# Building a Nanobody Interface Around a Helical Tryptophan

W58 is the most distinctive residue of this site: a broad, flat tryptophan on a helix of the target, a DUF4160 domain-containing protein from Hyphomicrobiales. Around it the helical surface is mostly polar, with Q57, Q61 and H62 close by and two acids, D65 and D68, further along. A69, R72 and Y73 continue that surface, while strand residues I4, I5 and L7 add a greasy patch. A binder must therefore satisfy an aromatic ring, a row of polar and acidic groups, and a hydrophobic strand at once.

Target sequence: MPTIIVLGNVKIQIFGDDHAPPHFHIITPDGEALVRMADFRVLAGKVRGRDARRALQWASQHREDLIDAWRRYNSR

The binder was a nanobody, a single antibody domain that makes contact mainly through three loops, CDR1 to CDR3. Its residues are numbered sequentially along the chain shown, not by an antibody scheme.

Starting binder: QVQLQESGGGLVQAGGSLRLSCAGSGRSFSTSIMAWFRQAPGKEREFVSSINRSGSSTVYRDSVKGRFTIARDNAANAVYLQMNSLKPEDTAVYYCAALDLYDLRLYWGQGTQVTVSS

Here is the predicted structure of the unmutated complex.
């Protein structure tokens, strides 16, 4: 189950269950994208504008916490 | 289960200040990104501010930047929102929220009313 954080018109979905590098999903009214946590590169999809910038800024300011949680969640 | 309890809301004049507190029980906030949201009558709940586990990094919505300050005290298991230069448009129910990084779940408080009179 993804955790969903709503930042105005943009949603961030955090997934804790795959073999891919740590990532999150940005959903805006105009589109959606899968973004790698390590460097915030778009792996799939497309988002632009102020809403995407808000989501990326939030994730960037909390990156270390999110990566630590992702690693714990995916370790056995 | 984590319980979040907000306090410090009330009626305040425009230009005034108010300090909200959020106390936790059941689980330490030290493993959580903490946040404040608010909901005005007839509007959707909106993000106000968030703070990382250590308190070293914060995010604010543009309309409150420079006026509101989020802080945390992990020893007291509490988070605070200092609200200065309050405006009538800040009137809302303010909610404390915790993104618990141990279980990746988002937990909510019950809210505290802030009313700013002109």
């Amino acid at each position: 189950m993804p955790t969903i954080i709503v930042l105005g018109n943009v949603k961030i979905q955090i997934f804790g269950d795959d073999h891919a590098p740590p990532h999150f999903h940005i959903i805006t009214p105009d589109g959606e994208a899968l973004v790698r946590m390590a460097d915030f590169r778009v792996l799939a999809g497309k988002v632009r504008g102020r809403d995407a910038r808000r989501a990326l800024q939030w994730a960037s300011q909390h990156r270390e916490d999110l990566i630590d949680a992702w690693r714990r969640y995916n370790s056995r | 289960q984590v319980q979040l309890q907000e306090s410090g809301g009330g009626l305040v004049q425009a230009g005034g200040s108010l300090r909200l507190s959020c106390a936790g029980s059941g689980r330490s906030f030290s493993t959580s990104i903490m946040a404040w949201f608010r909901q005005a009558p007839g509007k959707e709940r909106e993000f106000v501010s968030s703070i990382n586990r250590s308190g070293s990094s914060t995010v604010y919505r543009d309309s409150v930047k420079g006026r509101f300050t989020i802080a945390r005290d992990n020893a007291a298991n509490a988070v605070y929102l200092q609200m200065n230069s309050l405006k009538p448009e800040d009137t809302a129910v303010y909610y404390c929220a915790a993104l618990d990084l141990y279980d990746l779940r988002l937990y909510w408080g019950q809210g505290t009313q802030v009313t700013v009179s002109s």

In the starting model, S50 and V59 of CDR2 met the W58 region, R53 of CDR2 faced D65 and D68, and L101 and L104 of CDR3 lay toward the far end of the helix. Every structure and every binding effect described here was computed, not measured, and whether any of these designs really binds is unknown. Each mutant was compared with the parent, the best design up to that point.

## 1. S to N at position 50, V to N at position 59

Both changes fell in CDR2. In the parent, binder S50 hydrogen-bonded to target W58 and H62, while V59 packed against W58, Q61 and H62.

If the binder underwent both changes, its complex with the target was predicted to form far less readily, so the parent was kept. The model gave no trustworthy placement for either asparagine. A likely reason is that asparagine is bulkier than serine at position 50 and more polar than valine at position 59, though the pair cannot show which change did the harm.

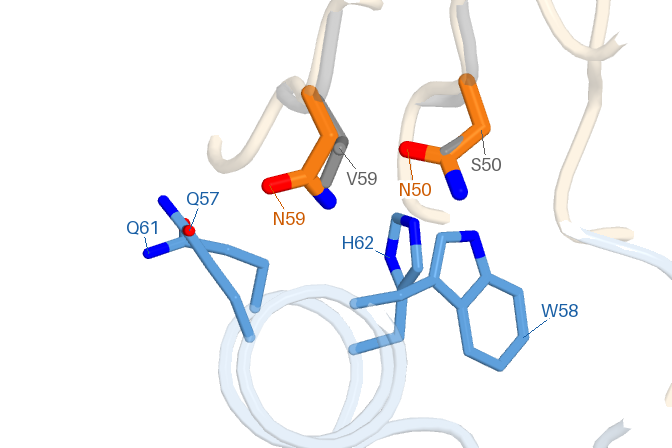
S to N at position 50 and V to N at position 59, laid onto the parent's pose near target residues Q57, W58, Q61 and H62, with old side chains gray, new ones orange and the target's residues blue. In every panel, a dashed line is a polar contact in that particular model; the discussion ignores those that don't recur across predictions.

## 2. S to L at position 50, L to I at position 106

This mutant returned to S50, with its hydrogen bonds to W58 and H62, and paired it with L106 in CDR3, which made only slight contact with target T3 and I4.

S to L at position 50 with L to I at position 106 was predicted to lower binding severely, and the parent stayed in place. Again the interface could not be modelled with confidence. Leucine cannot form the side-chain hydrogen bonds that serine made, which may be the main fault, but the change at position 106 was never separated from it.

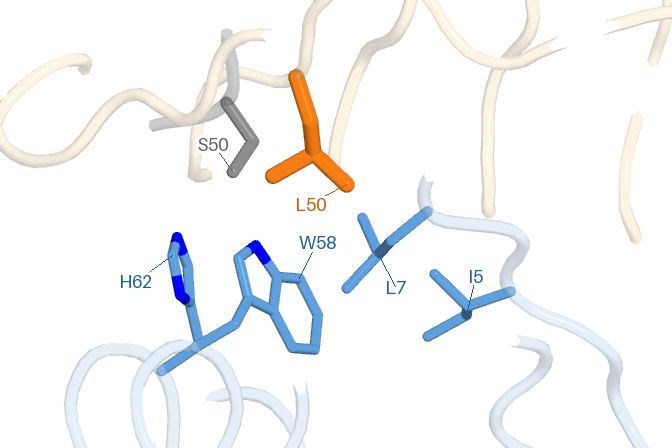
S to L at position 50, near target residues I5, L7, W58 and H62.

## 3. N to S at position 52, Y to R at position 102

N52 in CDR2 lay at the margin of target H62 and D65, and Y102 in CDR3 only grazed R72. Neither was a strong contact in the parent.

Following these two changes, the complex with the target was predicted to be more stable, and this mutant became the new parent. The new side chains touched the same target residues just as lightly as the old ones. Elsewhere, binder S57 lost its hydrogen bond to the side chain of Q61 but kept the one to the Q61 backbone. The contacts do not explain the gain, and it cannot be assigned to either change.

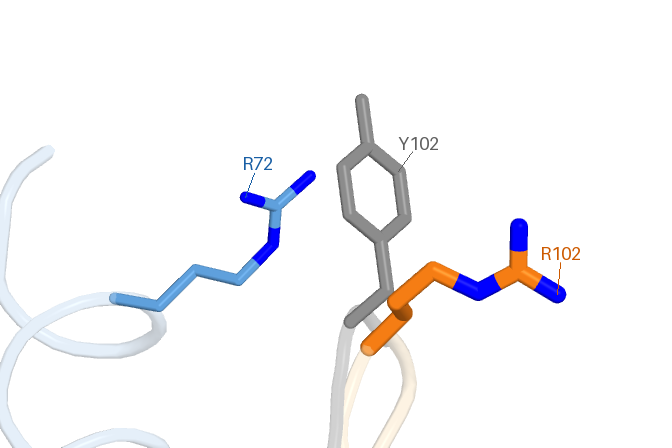
Y to R at position 102, near target residue R72.

## 4. L to I at position 99

L99, in CDR3, made only light contact with W58 in the parent. Isoleucine has the same number of carbons but branches nearer the backbone.

The predicted effect of L to I at position 99 was to leave affinity for the target about as it was, so the change was not carried forward. I99 did pack against I4, I5 and W58, a wider hydrophobic contact. At the same time binder R102 came close to target R72, placing two positive charges near each other. That repulsion may have offset the added packing.

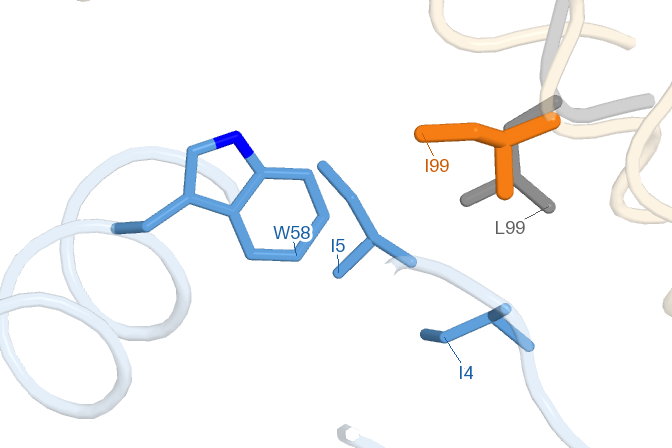
L to I at position 99, near target residues I4, I5 and W58.

## 5. V to Y at position 59

Position 59 was now changed alone. In the parent, V59 packed against W58 and Q61 of the target helix.

With tyrosine in place, binding was predicted to rise, and the mutant became the parent. Y59 kept both of those contacts and added Q57. Nearby, the framework residue F47 gained packing on I5, and S57 gained packing on Q61. The probable reason is size and aromaticity: tyrosine offers the tryptophan and its glutamine neighbors a larger surface than valine can.

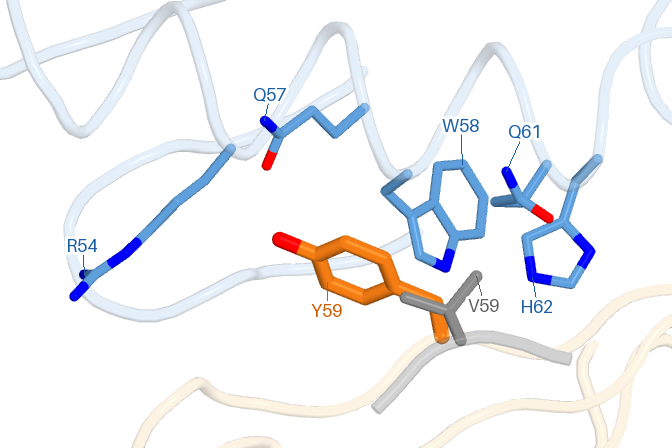
V to Y at position 59, near target residues R54, Q57, W58, Q61 and H62.

## 6. L to V at position 101, L to Y at position 104

Both leucines belong to CDR3. L101 packed against D65 and A69, and L104 against I4, I14 and Y73, so together they supplied much of the loop's hydrophobic contact.

The double mutant was predicted to be a much worse binder, and the parent was retained. Neither new side chain could be placed with confidence. Valine is smaller than leucine, and tyrosine is larger and more polar, so either change could have spoiled the fit. The pair leaves the blame undivided.

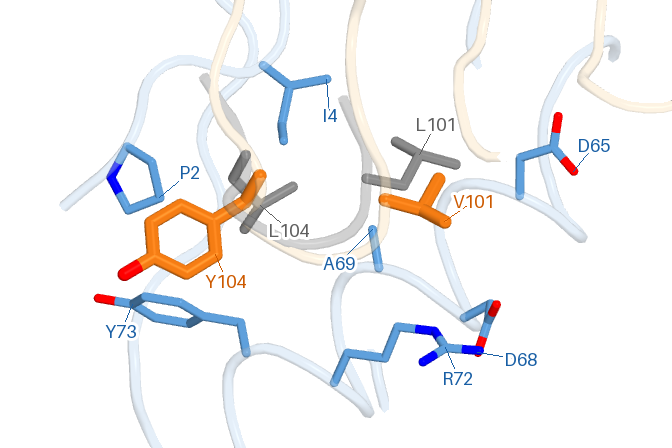
L to V at position 101 and L to Y at position 104, near target residues P2, I4, D65, D68, A69, R72 and Y73.

## 7. S to Y at position 57

S57, in CDR2, is a small residue beside Q61. Its side chain hydrogen-bonded to the Q61 backbone and packed against the same residue.

If the binder underwent this change, its complex with the target was predicted to form far less readily, and the parent did not change. Y57 still packed on Q61, but the hydrogen bond was gone, and neighboring Y59 lost its own packing on Q61. Crowding is the likely reason, since two large tyrosines would have had to share the space around one glutamine.

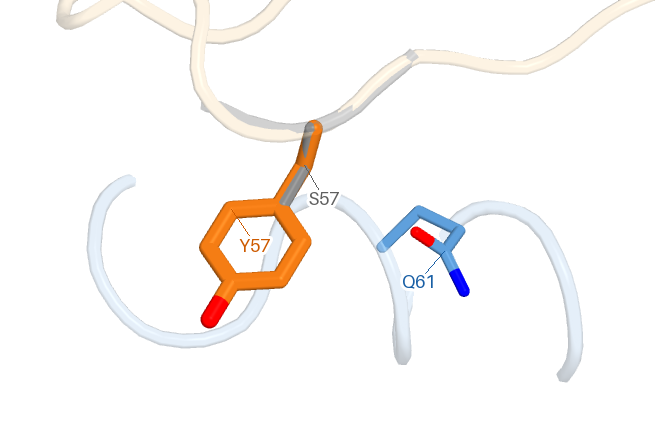
S to Y at position 57, near target residue Q61.

## 8. R to Y at position 102

This change restored the starting residue at position 102, now in the improved parent. R102 made only slight contact with target R72.

R to Y at position 102 was predicted to keep binding about steady, so arginine stayed. Y102 packed on R72 and formed a backbone hydrogen bond to it, more contact than arginine had made. Why this brought no predicted benefit is not clear from the contacts.

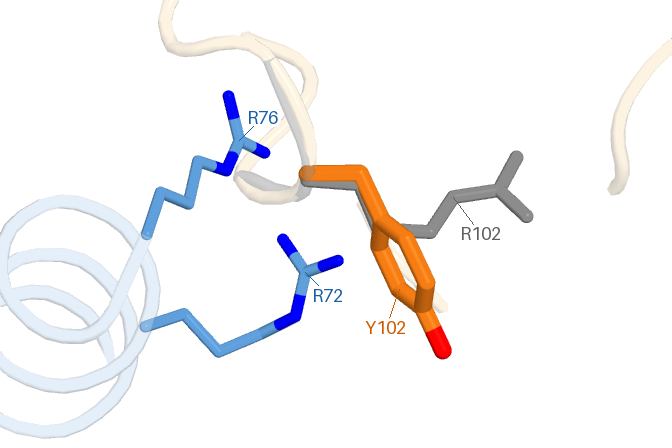
R to Y at position 102, near target residues R72 and R76.

## 9. Y to D at position 59, L to T at position 101

Y59 packed against Q57, W58 and Q61, and L101 against D65 and A69. The mutant replaced an aromatic residue with an acid and a hydrophobic one with a short, partly polar one.

Following the two changes, the complex with the target was predicted to be far less stable, and the parent was kept. No reliable placement emerged for either residue. Aspartate has neither the size nor the aromatic surface to replace tyrosine against W58, which may account for much of the loss, but the threonine could also have contributed.

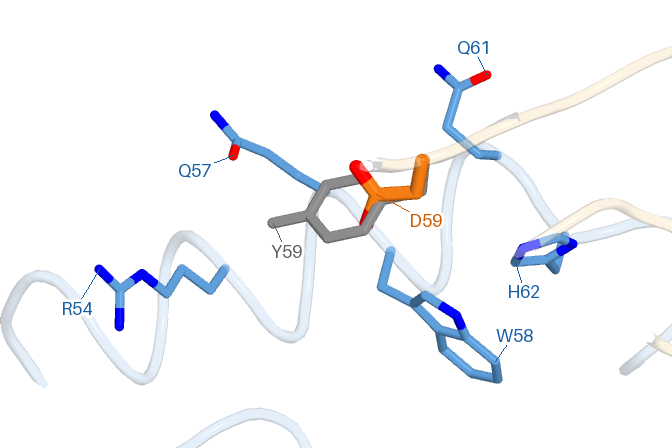
Y to D at position 59, laid onto the parent's pose near target residues R54, Q57, W58, Q61 and H62.

## 10. S to Y at position 57, Y to V at position 59

Here the bulk at two nearby CDR2 positions was exchanged. S57 hydrogen-bonded to the Q61 backbone and packed on that residue, while Y59 covered Q57, W58 and Q61.

The predicted effect of the pair was to weaken affinity for the target greatly, so neither change was carried forward. Y57 only skimmed Q61, H62 and E64, and V59 packed on W58 and Q61 without reaching Q57. Since S to Y at position 57 had been just as unfavorable alone, tyrosine's bulk there may be enough to explain the result. Any added cost from valine was not isolated.

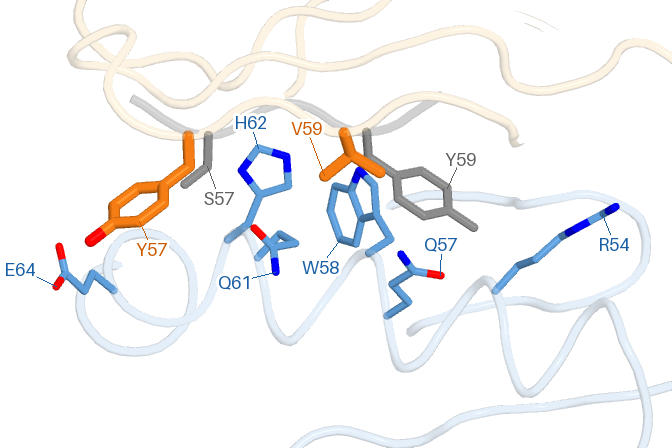
S to Y at position 57 and Y to V at position 59, near target residues R54, Q57, W58, Q61, H62 and E64.

## 11. S to G at position 50

This mutant tested position 50 by itself. S50 still hydrogen-bonded to W58 and H62 in the parent, and glycine has no side chain with which to do so.

With glycine in place, binding was predicted to fall sharply, and the parent kept its serine. The model could not settle on a dependable pose. Loss of the serine's hydrogen bonds is the plainest explanation.

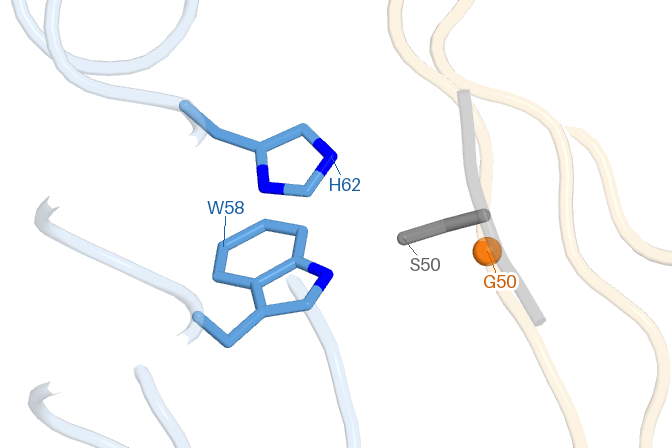
S to G at position 50, near target residues W58 and H62.

## 12. I to V at position 51, S to G at position 57

I51 made slight contact with H62. S57 hydrogen-bonded to the Q61 backbone and packed on Q61. Both changes trimmed CDR2 side chains.

The double mutant was predicted to be a better binder and became the new parent. V51 still brushed H62, and G57 lay lightly against Q61 and H62. Binder T58 gained a backbone hydrogen bond to Q61, and binder D62 formed a salt bridge with target R54, while F47 lost its packing on W58 and Y59 its packing on Q61. Less bulk may have let the loop settle into these new contacts, but the two changes were not tested apart.

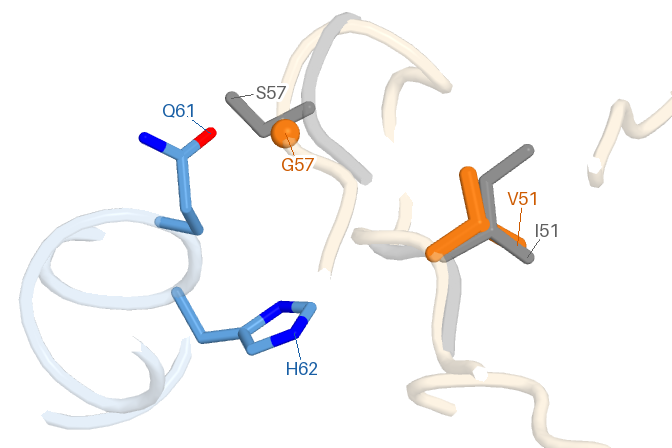
I to V at position 51 and S to G at position 57, near target residues Q61 and H62.

## 13. L to S at position 99

By now L99 packed against I4 and W58. Serine is smaller and polar, so this change gave up hydrophobic surface for a hydroxyl group.

If the binder underwent this change, its complex with the target was predicted to form more readily, and the mutant became the parent. The S99 side chain hydrogen-bonded to the backbone of I4. R53 gained packing on D68, and L104 gained P2 and A69 but lost I4. L101 gave up A69, and the salt bridge between D62 and R54 disappeared. The new polar contact with the strand backbone may have outweighed the lost packing.

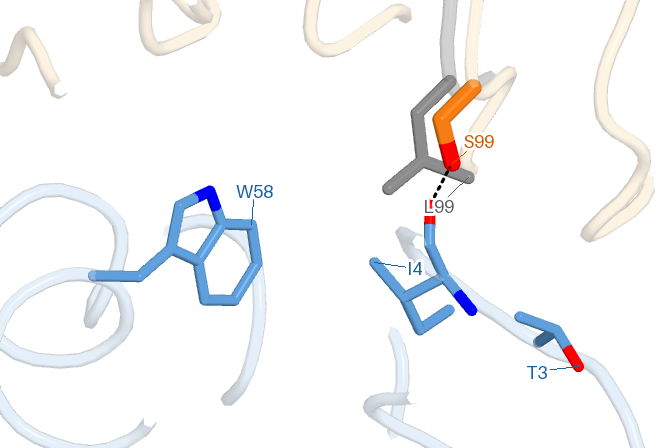
L to S at position 99, near target residues T3, I4 and W58.

## 14. R to Y at position 53, Y to M at position 59

R53 was the parent's charged anchor. It formed salt bridges with D65 and D68, packed on both, and hydrogen-bonded to the E64 backbone through its side chain and to D65 through its own backbone. Y59 packed on R54, Q57 and W58.

R to Y at position 53 with Y to M at position 59 was predicted to lower binding drastically, and the parent was retained. Y53 packed on E64, D65 and D68, kept the backbone hydrogen bond to D65 and made another to D68. M59 held Q57 and W58 but lost R54. F47 also lost I5, and T58 its hydrogen bond to Q61. Tyrosine carries no positive charge to pair with the two acids, a probable cause, though methionine's share is unknown.

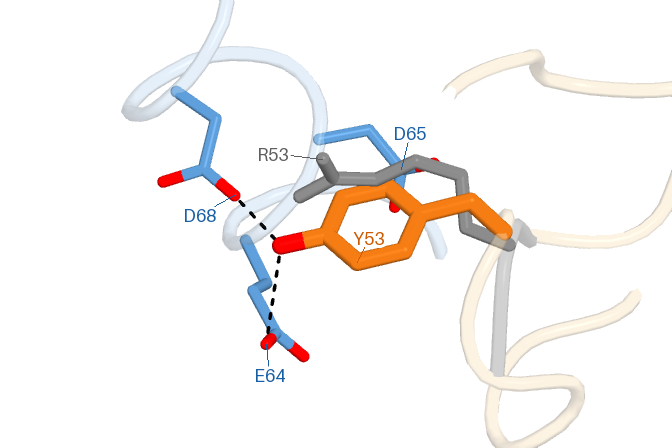
R to Y at position 53, near target residues E64, D65 and D68.

## 15. Y to D at position 59, L to W at position 101

Aspartate was tried again at position 59, where Y59 packed on R54, Q57 and W58. Its partner this time was tryptophan in place of L101, which packed on D65.

Following these changes, the complex with the target was predicted to be far less stable, and the parent stood. Neither residue could be positioned with confidence. Loss of the aromatic surface beside W58 is again a reasonable suspect, but the bulky tryptophan at position 101 may have done harm as well.

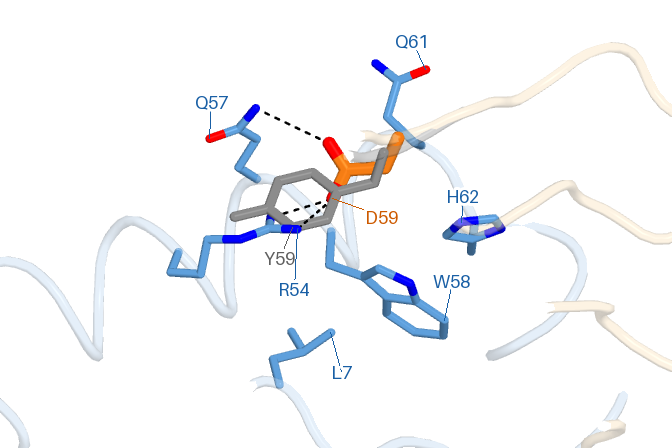
Y to D at position 59, near target residues L7, R54, Q57, W58, Q61 and H62.

## 16. S to Y at position 54

S54 sits in CDR2, next to the important R53, yet it had no lasting contact with the target.

The predicted effect of S to Y at position 54 was to leave affinity for the target about as it was, and serine was kept. Y54 found no lasting contact either. The side chain probably points away from the interface, so its size matters little.

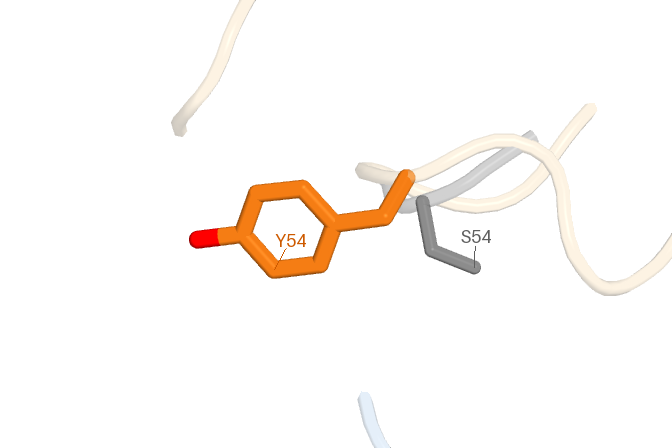
S to Y at position 54, where no target residue lies close enough to be drawn.

## The Best Design

The best design overall was the mutant with S at position 99, which also carried the earlier changes at positions 51, 52, 57, 59 and 102. It was predicted to bind far better than the starting nanobody, and its modelled interface was a confident one.

Final binder: QVQLQESGGGLVQAGGSLRLSCAGSGRSFSTSIMAWFRQAPGKEREFVSSVSRSGSGTYYRDSVKGRFTIARDNAANAVYLQMNSLKPEDTAVYYCAASDLRDLRLYWGQGTQVTVSS

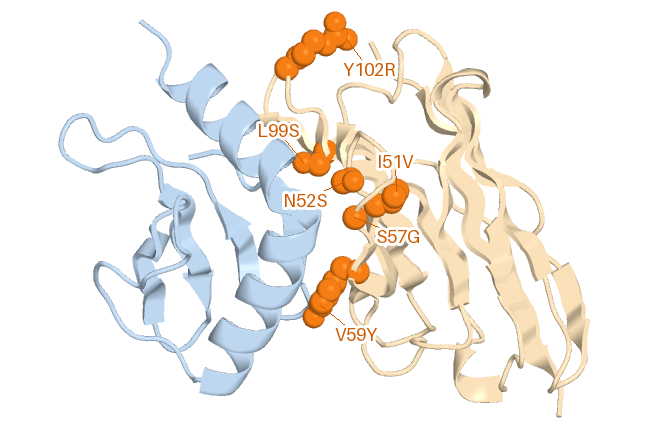
The whole final complex, with the target pale blue, the binder pale orange and the side chains that differ from the start shown as orange spheres.

## What This Target Wants from a Binder

The predictions favored a CDR2 that meets the helix with a different kind of side chain at each position. At position 50 they favored serine, small and able to hydrogen-bond to W58 and H62. Glycine failed there alone, and asparagine and leucine failed in pairs. At position 59 they favored tyrosine, which beat valine in a direct comparison. Aspartate and methionine appeared only in unfavorable pairs, so their separate costs remain uncertain.

At position 53, arginine suited the acids D65 and D68. Its one replacement, tyrosine, came with a second change, so the case for arginine rests partly on charge. Position 57 called for a small residue: tyrosine was harmful alone, while glycine was part of a favorable pair.

In CDR3, serine at position 99 was favored over leucine for its hydrogen bond to the I4 backbone, and isoleucine offered no gain over leucine. Leucines at positions 101 and 104 supplied hydrophobic contact, and every mutant that replaced them fared badly, though never through a single change. Positions 54 and 102 tolerated quite different side chains with little predicted effect.

What the predictions advise against is bulk at position 57, loss of the serine at position 50, and, less certainly, an acid facing W58 or the loss of positive charge opposite D65 and D68.